# Tuning a nanobody against a HicB family antitoxin

The target is a type II toxin-antitoxin system HicB family antitoxin from Actinomycetota.

Target sequence: MTEYTIVIEEAGTNLAGYVIGLDGVITTGNTVDQVIENMREAIPFHLEGMGLHGDQRPRALPIVKTIQIAS

Starting nanobody, numbered sequentially along the chain: QVQLVESGGGLVQAGGSLRLSCAASGATFSDEYMTWFRQAPGKEREFVAAVRGSRYALTYLPSVKGRFTISRDNAKNTVYLQMSSLKPEDTAVYYCGGEEKGKPINEEEYKYWGQGTQVTVSS

Predicted complex (target, then binder):
Amino acid sequence: MTEYTIVIEEAGTNLAGYVIGLDGVITTGNTVDQVIENMREAIPFHLEGMGLHGDQRPRALPIVKTIQIAS
Amino acid sequence: QVQLVESGGGLVQAGGSLRLSCAASGATFSDEYMTWFRQAPGKEREFVAAVRGSRYALTYLPSVKGRFTISRDNAKNTVYLQMSSLKPEDTAVYYCGGEEKGKPINEEEYKYWGQGTQVTVSS
Repeated sequence: MTEYTIVIEEAGTNLAGYVIGLDGVITTGNTVDQVIENMREAIPFHLEGMGLHGDQRPRALPIVKTIQIAS
Repeated sequence: QVQLVESGGGLVQAGGSLRLSCAASGATFSDEYMTWFRQAPGKEREFVAAVRGSRYALTYLPSVKGRFTISRDNAKNTVYLQMSSLKPEDTAVYYCGGEEKGKPINEEEYKYWGQGTQVTVSS
């Protein structure tokens, strides 16, 4: 089981997701759960297309923080 | 009968742009990936980009991400590859591949292939 960090943002009328540390995979959906479910399919497809099978090791999980800046 | 026809290739200088098209007939691919591959002389066929319409997903070869955009027009049953910032290493025959709805059982995952379109990027 390999973990991936997904970033999901608003994309006009729906949501879009991308993977930190894995360039080239983008999914959309109307809900966060849809974006994630589409990622469960798209990530393996991408890796297969790149010739990267399940024995590769991803880099360490990123550290994600939120900070506030006075406006 | 399913047919895929690529077009839009040509000769372009480095830094230039091209838009490739893949027109599909005889079947819909709305629930499957439609994929662009490329093959340079003396090299193996290489994955470039794919799009899945019903479960919107895009995937790109990292070396083309940000330069190439795959898109799909379901009304025209056509897939596009917009290529920009082209480099001599992008020179290849570009192929469009697709599966019919309902995954094939045999080893030929991309059952249908176009004839290819030549892209040549001069330095």

Every structure and binding outcome here comes from computational prediction, not from measurement.

## The CDR loops and the target's strand and helix

Step 1. With Y56G and I105P, is binding to the target tightened or loosened?

Prediction: Tightened, by the look of it. In CDR2, G56 gives up the tyrosine's packing against target T28 but keeps the backbone hydrogen bond to it, which needs no side chain. In CDR3, I105 had no lasting contact, whereas P105 rests against F45, E48 and G49 of the target's helix, and the binder's P104 now reaches E48 too. A rigid proline may hold the loop against the helix, though the two swaps share the credit. Both enter the working design.

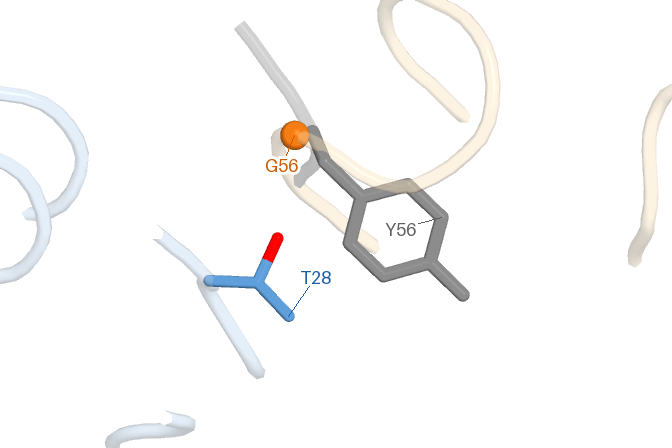
Y56G beside target T28, with the old side chain in gray, the new one in orange and target residues in blue. Throughout, dashed lines are the polar contacts of just the one model drawn; the text goes by what most predictions agree on, which may be fewer bonds.

Step 2. Do S30T and N106R confer improved recognition of the target?

Prediction: No, recognition worsens. CDR1 position 30 stays clear of the target as either serine or threonine. In CDR3, R106 packs against target E48 and forms a salt bridge that the asparagine could not make. That looks favorable, so the contacts leave the decline unexplained. Neither swap is kept.

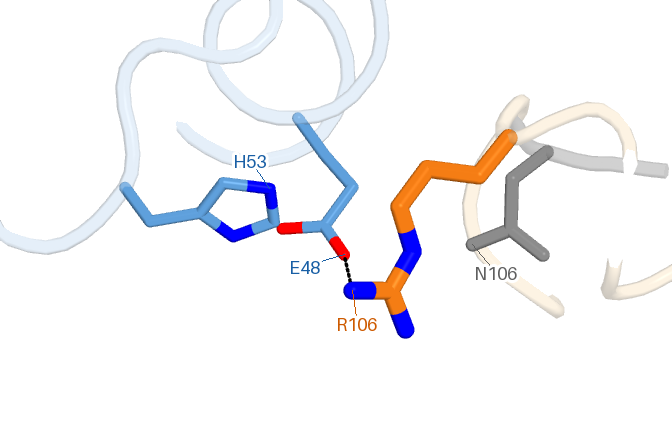
N106R with target E48 and H53.

Step 3. Do M34I, A57I and P104R make this nanobody a weaker binder?

Prediction: No, a stronger one. In CDR2, A57 only grazed the target, while the larger I57 settles against N38, E41 and A42 on its helix. In CDR3, R104 retains the packing against target E48 and adds a salt bridge. Elsewhere, binder R55 pairs with target E41 and binder Y60 leans on target I26. CDR1 position 34 makes no steady contact before or after. Better filling and charge pairing are both plausible causes, and all three swaps join the working design.

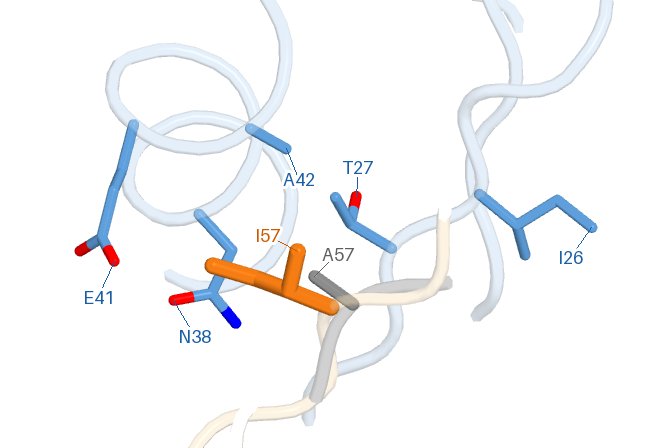
A57I among target I26, T27, N38, E41 and A42.

Step 4. With E99L, does the hold on the target tighten or loosen?

Prediction: It appears to tighten. The CDR3 glutamate had no stable partner on the target, but leucine packs against target F45. The binder's framework residue F47 also meets that ring, while its P62 leaves target D23 and M50. A hydrophobic side chain probably suits the edge of an aromatic ring better than a carboxylate, which is costly to shield from water. L99 is carried forward.

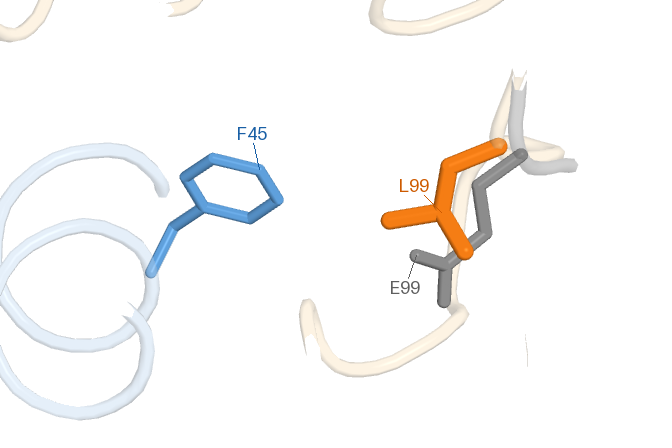
E99L next to target F45.

## Around target E41 and E48

Step 5. Is recognition improved by Y33L, R52G and R104P?

Prediction: No, it worsens sharply. In CDR1, Y33 hydrogen-bonded to target E41 and packed against both E41 and F45; leucine keeps only the F45 contact. G52 in CDR2 loses the arginine's salt bridge to E41, and P104 merely brushes target E48. A new bridge from binder K65 to target D23 evidently falls short of compensating. Stripping partners from both glutamates probably explains the drop, but this step cannot apportion the blame. All three swaps are dropped.

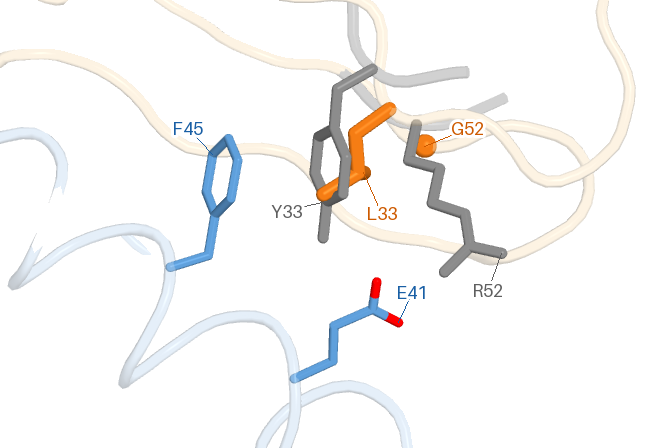
Y33L and R52G with target E41 and F45.

Step 6. Does E109N make the nanobody a weaker binder?

Prediction: No, binding is essentially unchanged. Neither side chain at this CDR3 position has a steady contact with the target, so removing the charge seems to matter little. The working design keeps E109.

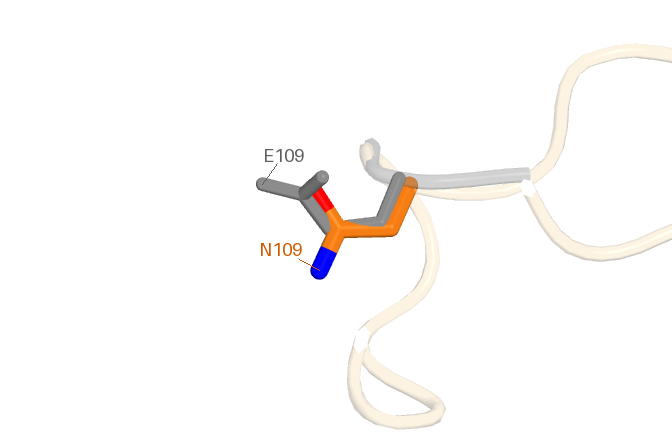
E109N, with no target residue close enough to draw.

Step 7. With F29S, R52S and R55K, is binding tightened or loosened?

Prediction: Seemingly neither. CDR1 position 29 remains out of contact. S52 loses the salt bridge to target E41, and binder Y33 stops packing against that glutamate. K55 gives up the arginine's hydrogen bond to target N38 but still bridges to E41 and packs against it. R52 thus looks dispensable, at least with a positive charge remaining nearby. The working design stays as it is.

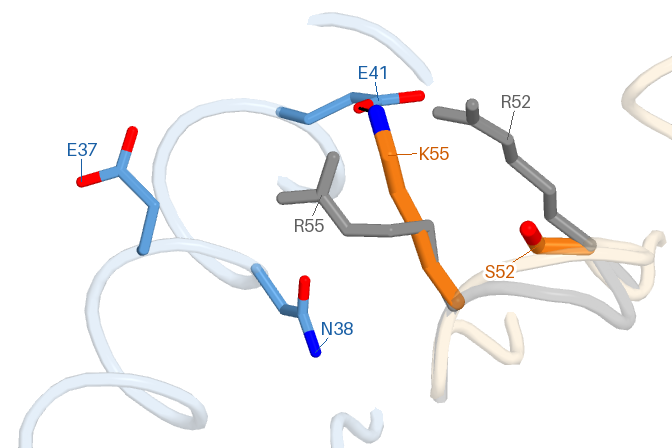
R55K and R52S with target E37, N38 and E41.

Step 8. Do I57N and R104Y confer better recognition?

Prediction: No, recognition is much worse. N57 touches target T27 and A42 and hydrogen-bonds to the backbone of N38, but loses the isoleucine's packing against N38 and E41. Y104 lies against target P44, F45 and E48, yet cannot form a salt bridge. The R55 bridge to target E41 and the Y60 contact with target I26, both gained in step 3, disappear as well. The site seems to prefer nonpolar bulk at 57, positive charge at 104, or both. Neither swap stays.

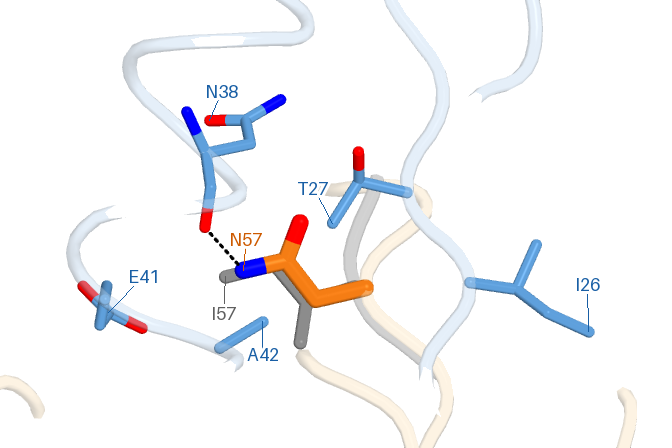
I57N among target I26, T27, N38, E41 and A42.

Step 9. Does N106R on its own weaken the binder?

Prediction: No, binding is about the same. N106 only skims target E48, whereas arginine packs against it and forms a salt bridge. Binder R104 already pairs with that glutamate, so a second partner may add little. The swap is not adopted here.

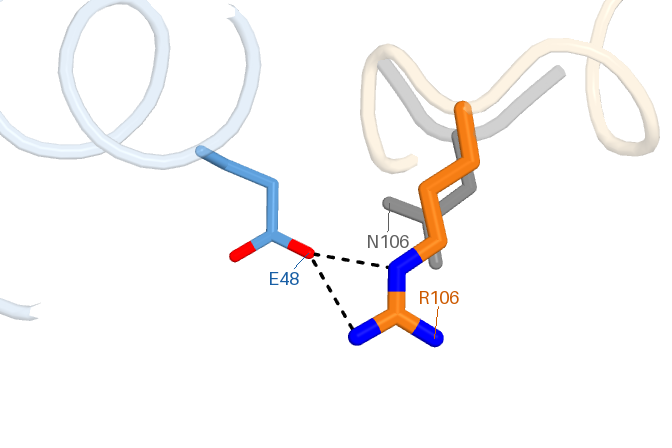
N106R beside target E48.

## The strand pairing and the surroundings of target F45

Step 10. With Y33L and L58Q, is binding tightened or loosened?

Prediction: Greatly loosened, it appears. L33 again keeps target F45 but loses E41. In CDR2, Q58 preserves the backbone hydrogen bond to I26 on the target's strand, without the leucine's hydrophobic packing against it. Binder R55 also lets go of target N38 and E41, and binder F47 of target M50, although P62 regains its earlier contacts. Either swap could be responsible, and both are discarded.

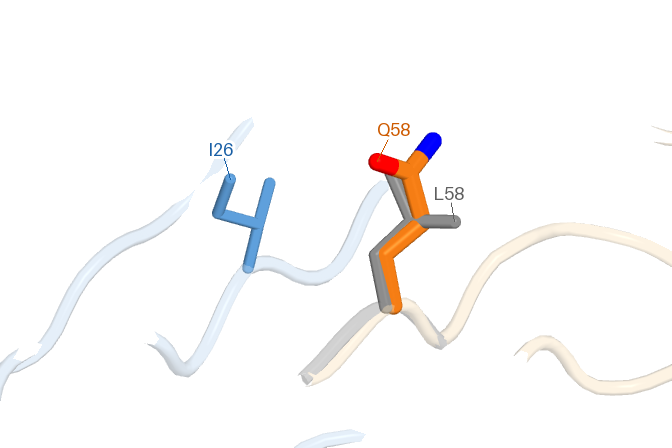
L58Q beside target I26.

Step 11. Do R55A and Y110M improve recognition of the target?

Prediction: No, recognition is largely unaffected. A55 loses the arginine's bonds to target N38 and E41, and instead hydrogen-bonds through the backbone to target T28. In CDR3, M110 gives up only a faint contact with target F45. The binder's framework picks up contacts, P62 with target D23 and M50 and K65 with D23. These may offset the losses, or R52 and Y33 may serve E41 well enough. The working design is unchanged.

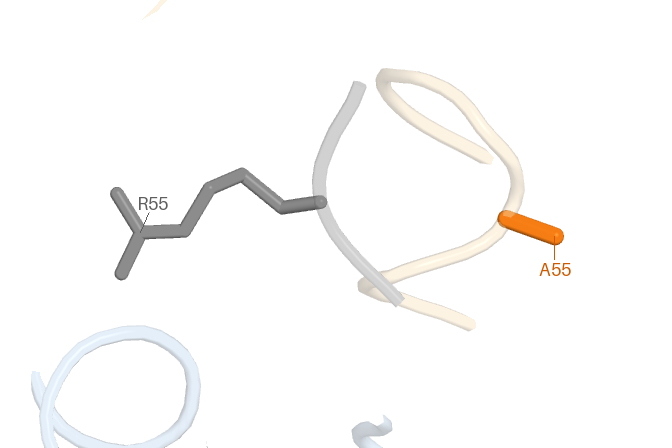
R55A, with the old binder laid onto the new pose and no target residue close enough to draw.

Step 12. Do T35N, L99I and N106R make for a weaker binder?

Prediction: Yes, far weaker. CDR1 position 35 grazes target F45 before and after, I99 still packs against that ring, and R106 bridges to target E48. The contacts offer no clear explanation. Since N106R alone was neutral in this same design, suspicion falls on T35N, L99I or the combination, perhaps through a poorer fit around F45. None is retained.

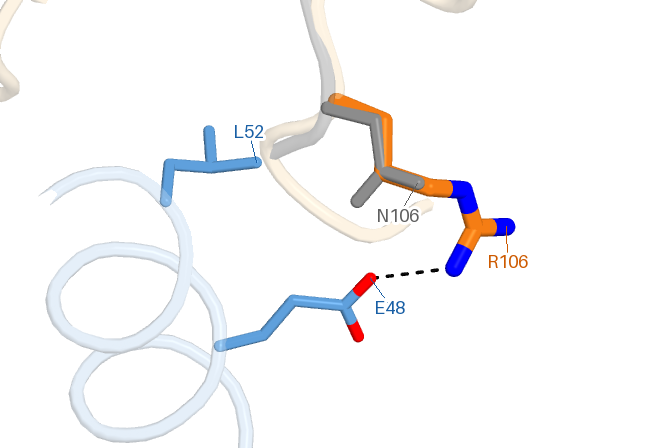
N106R with target E48 and L52.

Step 13. With K101Y, is binding tightened or loosened?

Prediction: Neither, by the look of it. The CDR3 lysine has no steady target contact, and the tyrosine only just reaches target E41, probably too lightly to matter. K101 remains.

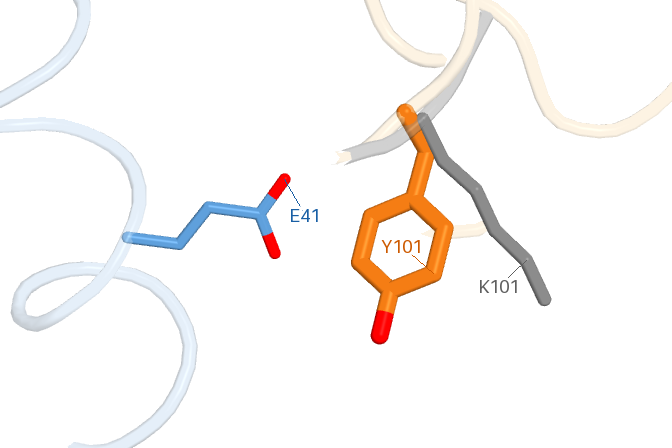
K101Y near target E41.

Step 14. Does Y33H confer improved recognition?

Prediction: No, recognition falls steeply. Histidine still hydrogen-bonds to target E41 and touches F45, but no longer packs against E41. Binder T59 also loses its packing against F45 and its hydrogen bond to target H46. This lone swap suggests that a hydrogen bond is not enough at 33: tyrosine's size and reach may seat the surrounding interface, which would also fit both setbacks involving Y33L. The tyrosine stays.

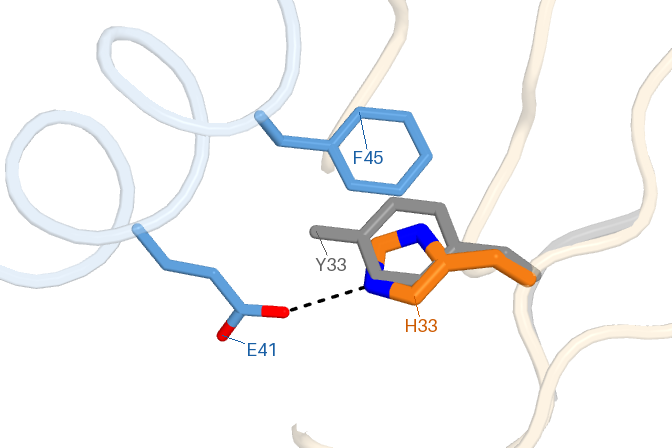
Y33H with target E41 and F45.

Step 15. Do L58E and K101Y make the nanobody a weaker binder?

Prediction: Yes, weaker. Like glutamine before it, E58 keeps the backbone bond to target I26 but loses the side-chain packing. Y101 again just brushes target E41. Because K101Y alone made little difference, L58E is the likely cause, plausibly because a charged group is a poor neighbor for isoleucine. Both swaps are left out.

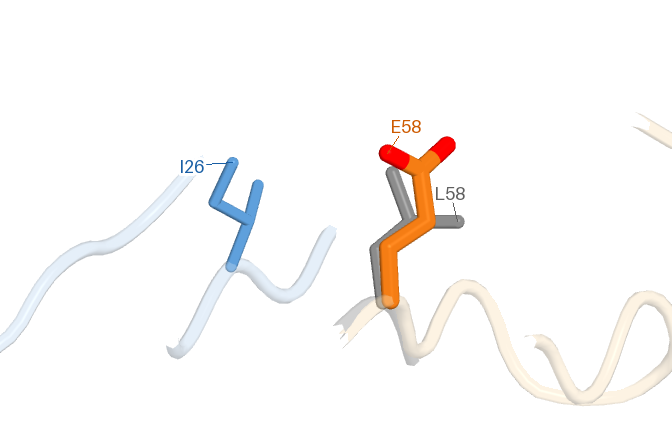
L58E beside target I26.

Step 16. With D31I and N106R, is binding tightened or loosened?

Prediction: Tightened, it seems. CDR1 position 31 has no steady contact as either residue, and R106 packs against target E48, this time without a salt bridge. Binder R52 gains a hydrogen bond to target N38, while R55 releases N38 and E41, Y33 stops packing against E41, and binder E32 comes close to that like-charged residue. These mixed changes do not explain the gain. As N106R alone was neutral, D31I or the pairing probably matters, perhaps by removing negative charge near an acidic surface. Both swaps are kept.

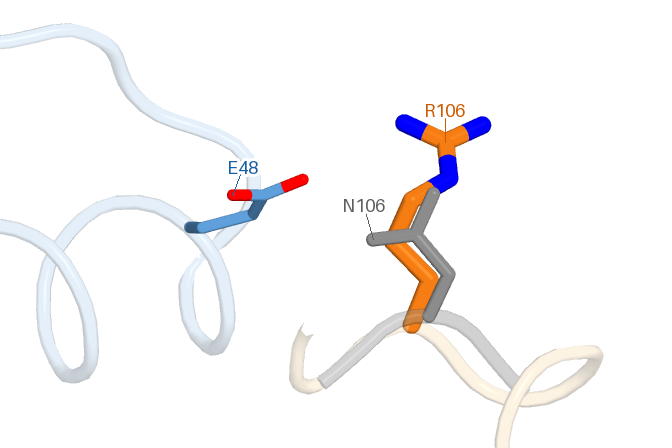
N106R against target E48.

## The whole interface

The best design overall carries D31I, M34I, Y56G, A57I, E99L, P104R, I105P and N106R. It is predicted to bind far better than the starting nanobody, with a confidently modelled interface.

Final sequence: QVQLVESGGGLVQAGGSLRLSCAASGATFSIEYITWFRQAPGKEREFVAAVRGSRGILTYLPSVKGRFTISRDNAKNTVYLQMSSLKPEDTAVYYCGGLEKGKRPREEEYKYWGQGTQVTVSS

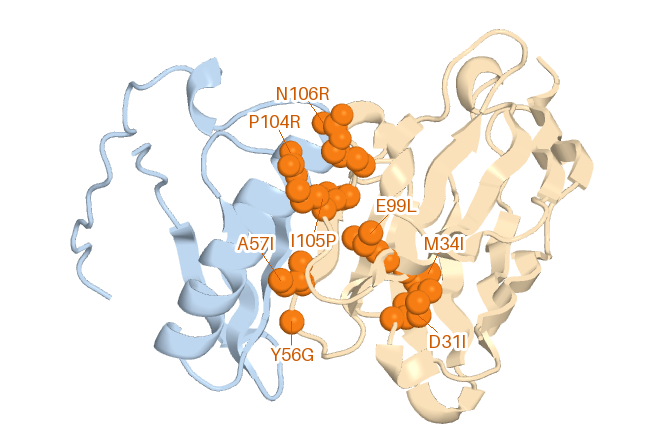
The final complex, with the target in pale blue, the binder in pale orange and side chains that differ from the start as orange spheres.

The predictions favor a binder that pairs backbones with the target's strand and covers the neighboring helix. Binder G56, L58 and Y60 hydrogen-bond to target T28, I26 and G24. Position 56 can do without a side chain, whereas hydrophobic residues appear preferred at 58, against target I26, and at 57, against N38, E41 and A42.

On the helix, target F45 is surrounded by binder Y33, F47, A50, T59, L99 and P105, with T59 also bonding to target H46 and F47 and L61 covering target M50. The clearest single-position preferences are tyrosine at 33 and leucine over glutamate at 99. Positive partners appear to suit the target's glutamates, R52 for E41 and R104 for E48, although the arginine at 52 or 55 can be lost without evident cost and an extra salt bridge guarantees nothing.

The predictions argue against smaller side chains at 33 and polar ones at 58. With less certainty, because these swaps came in groups, they also discourage asparagine at 57, losing the charge at 104, and reshaping positions 35 and 99 beside target F45.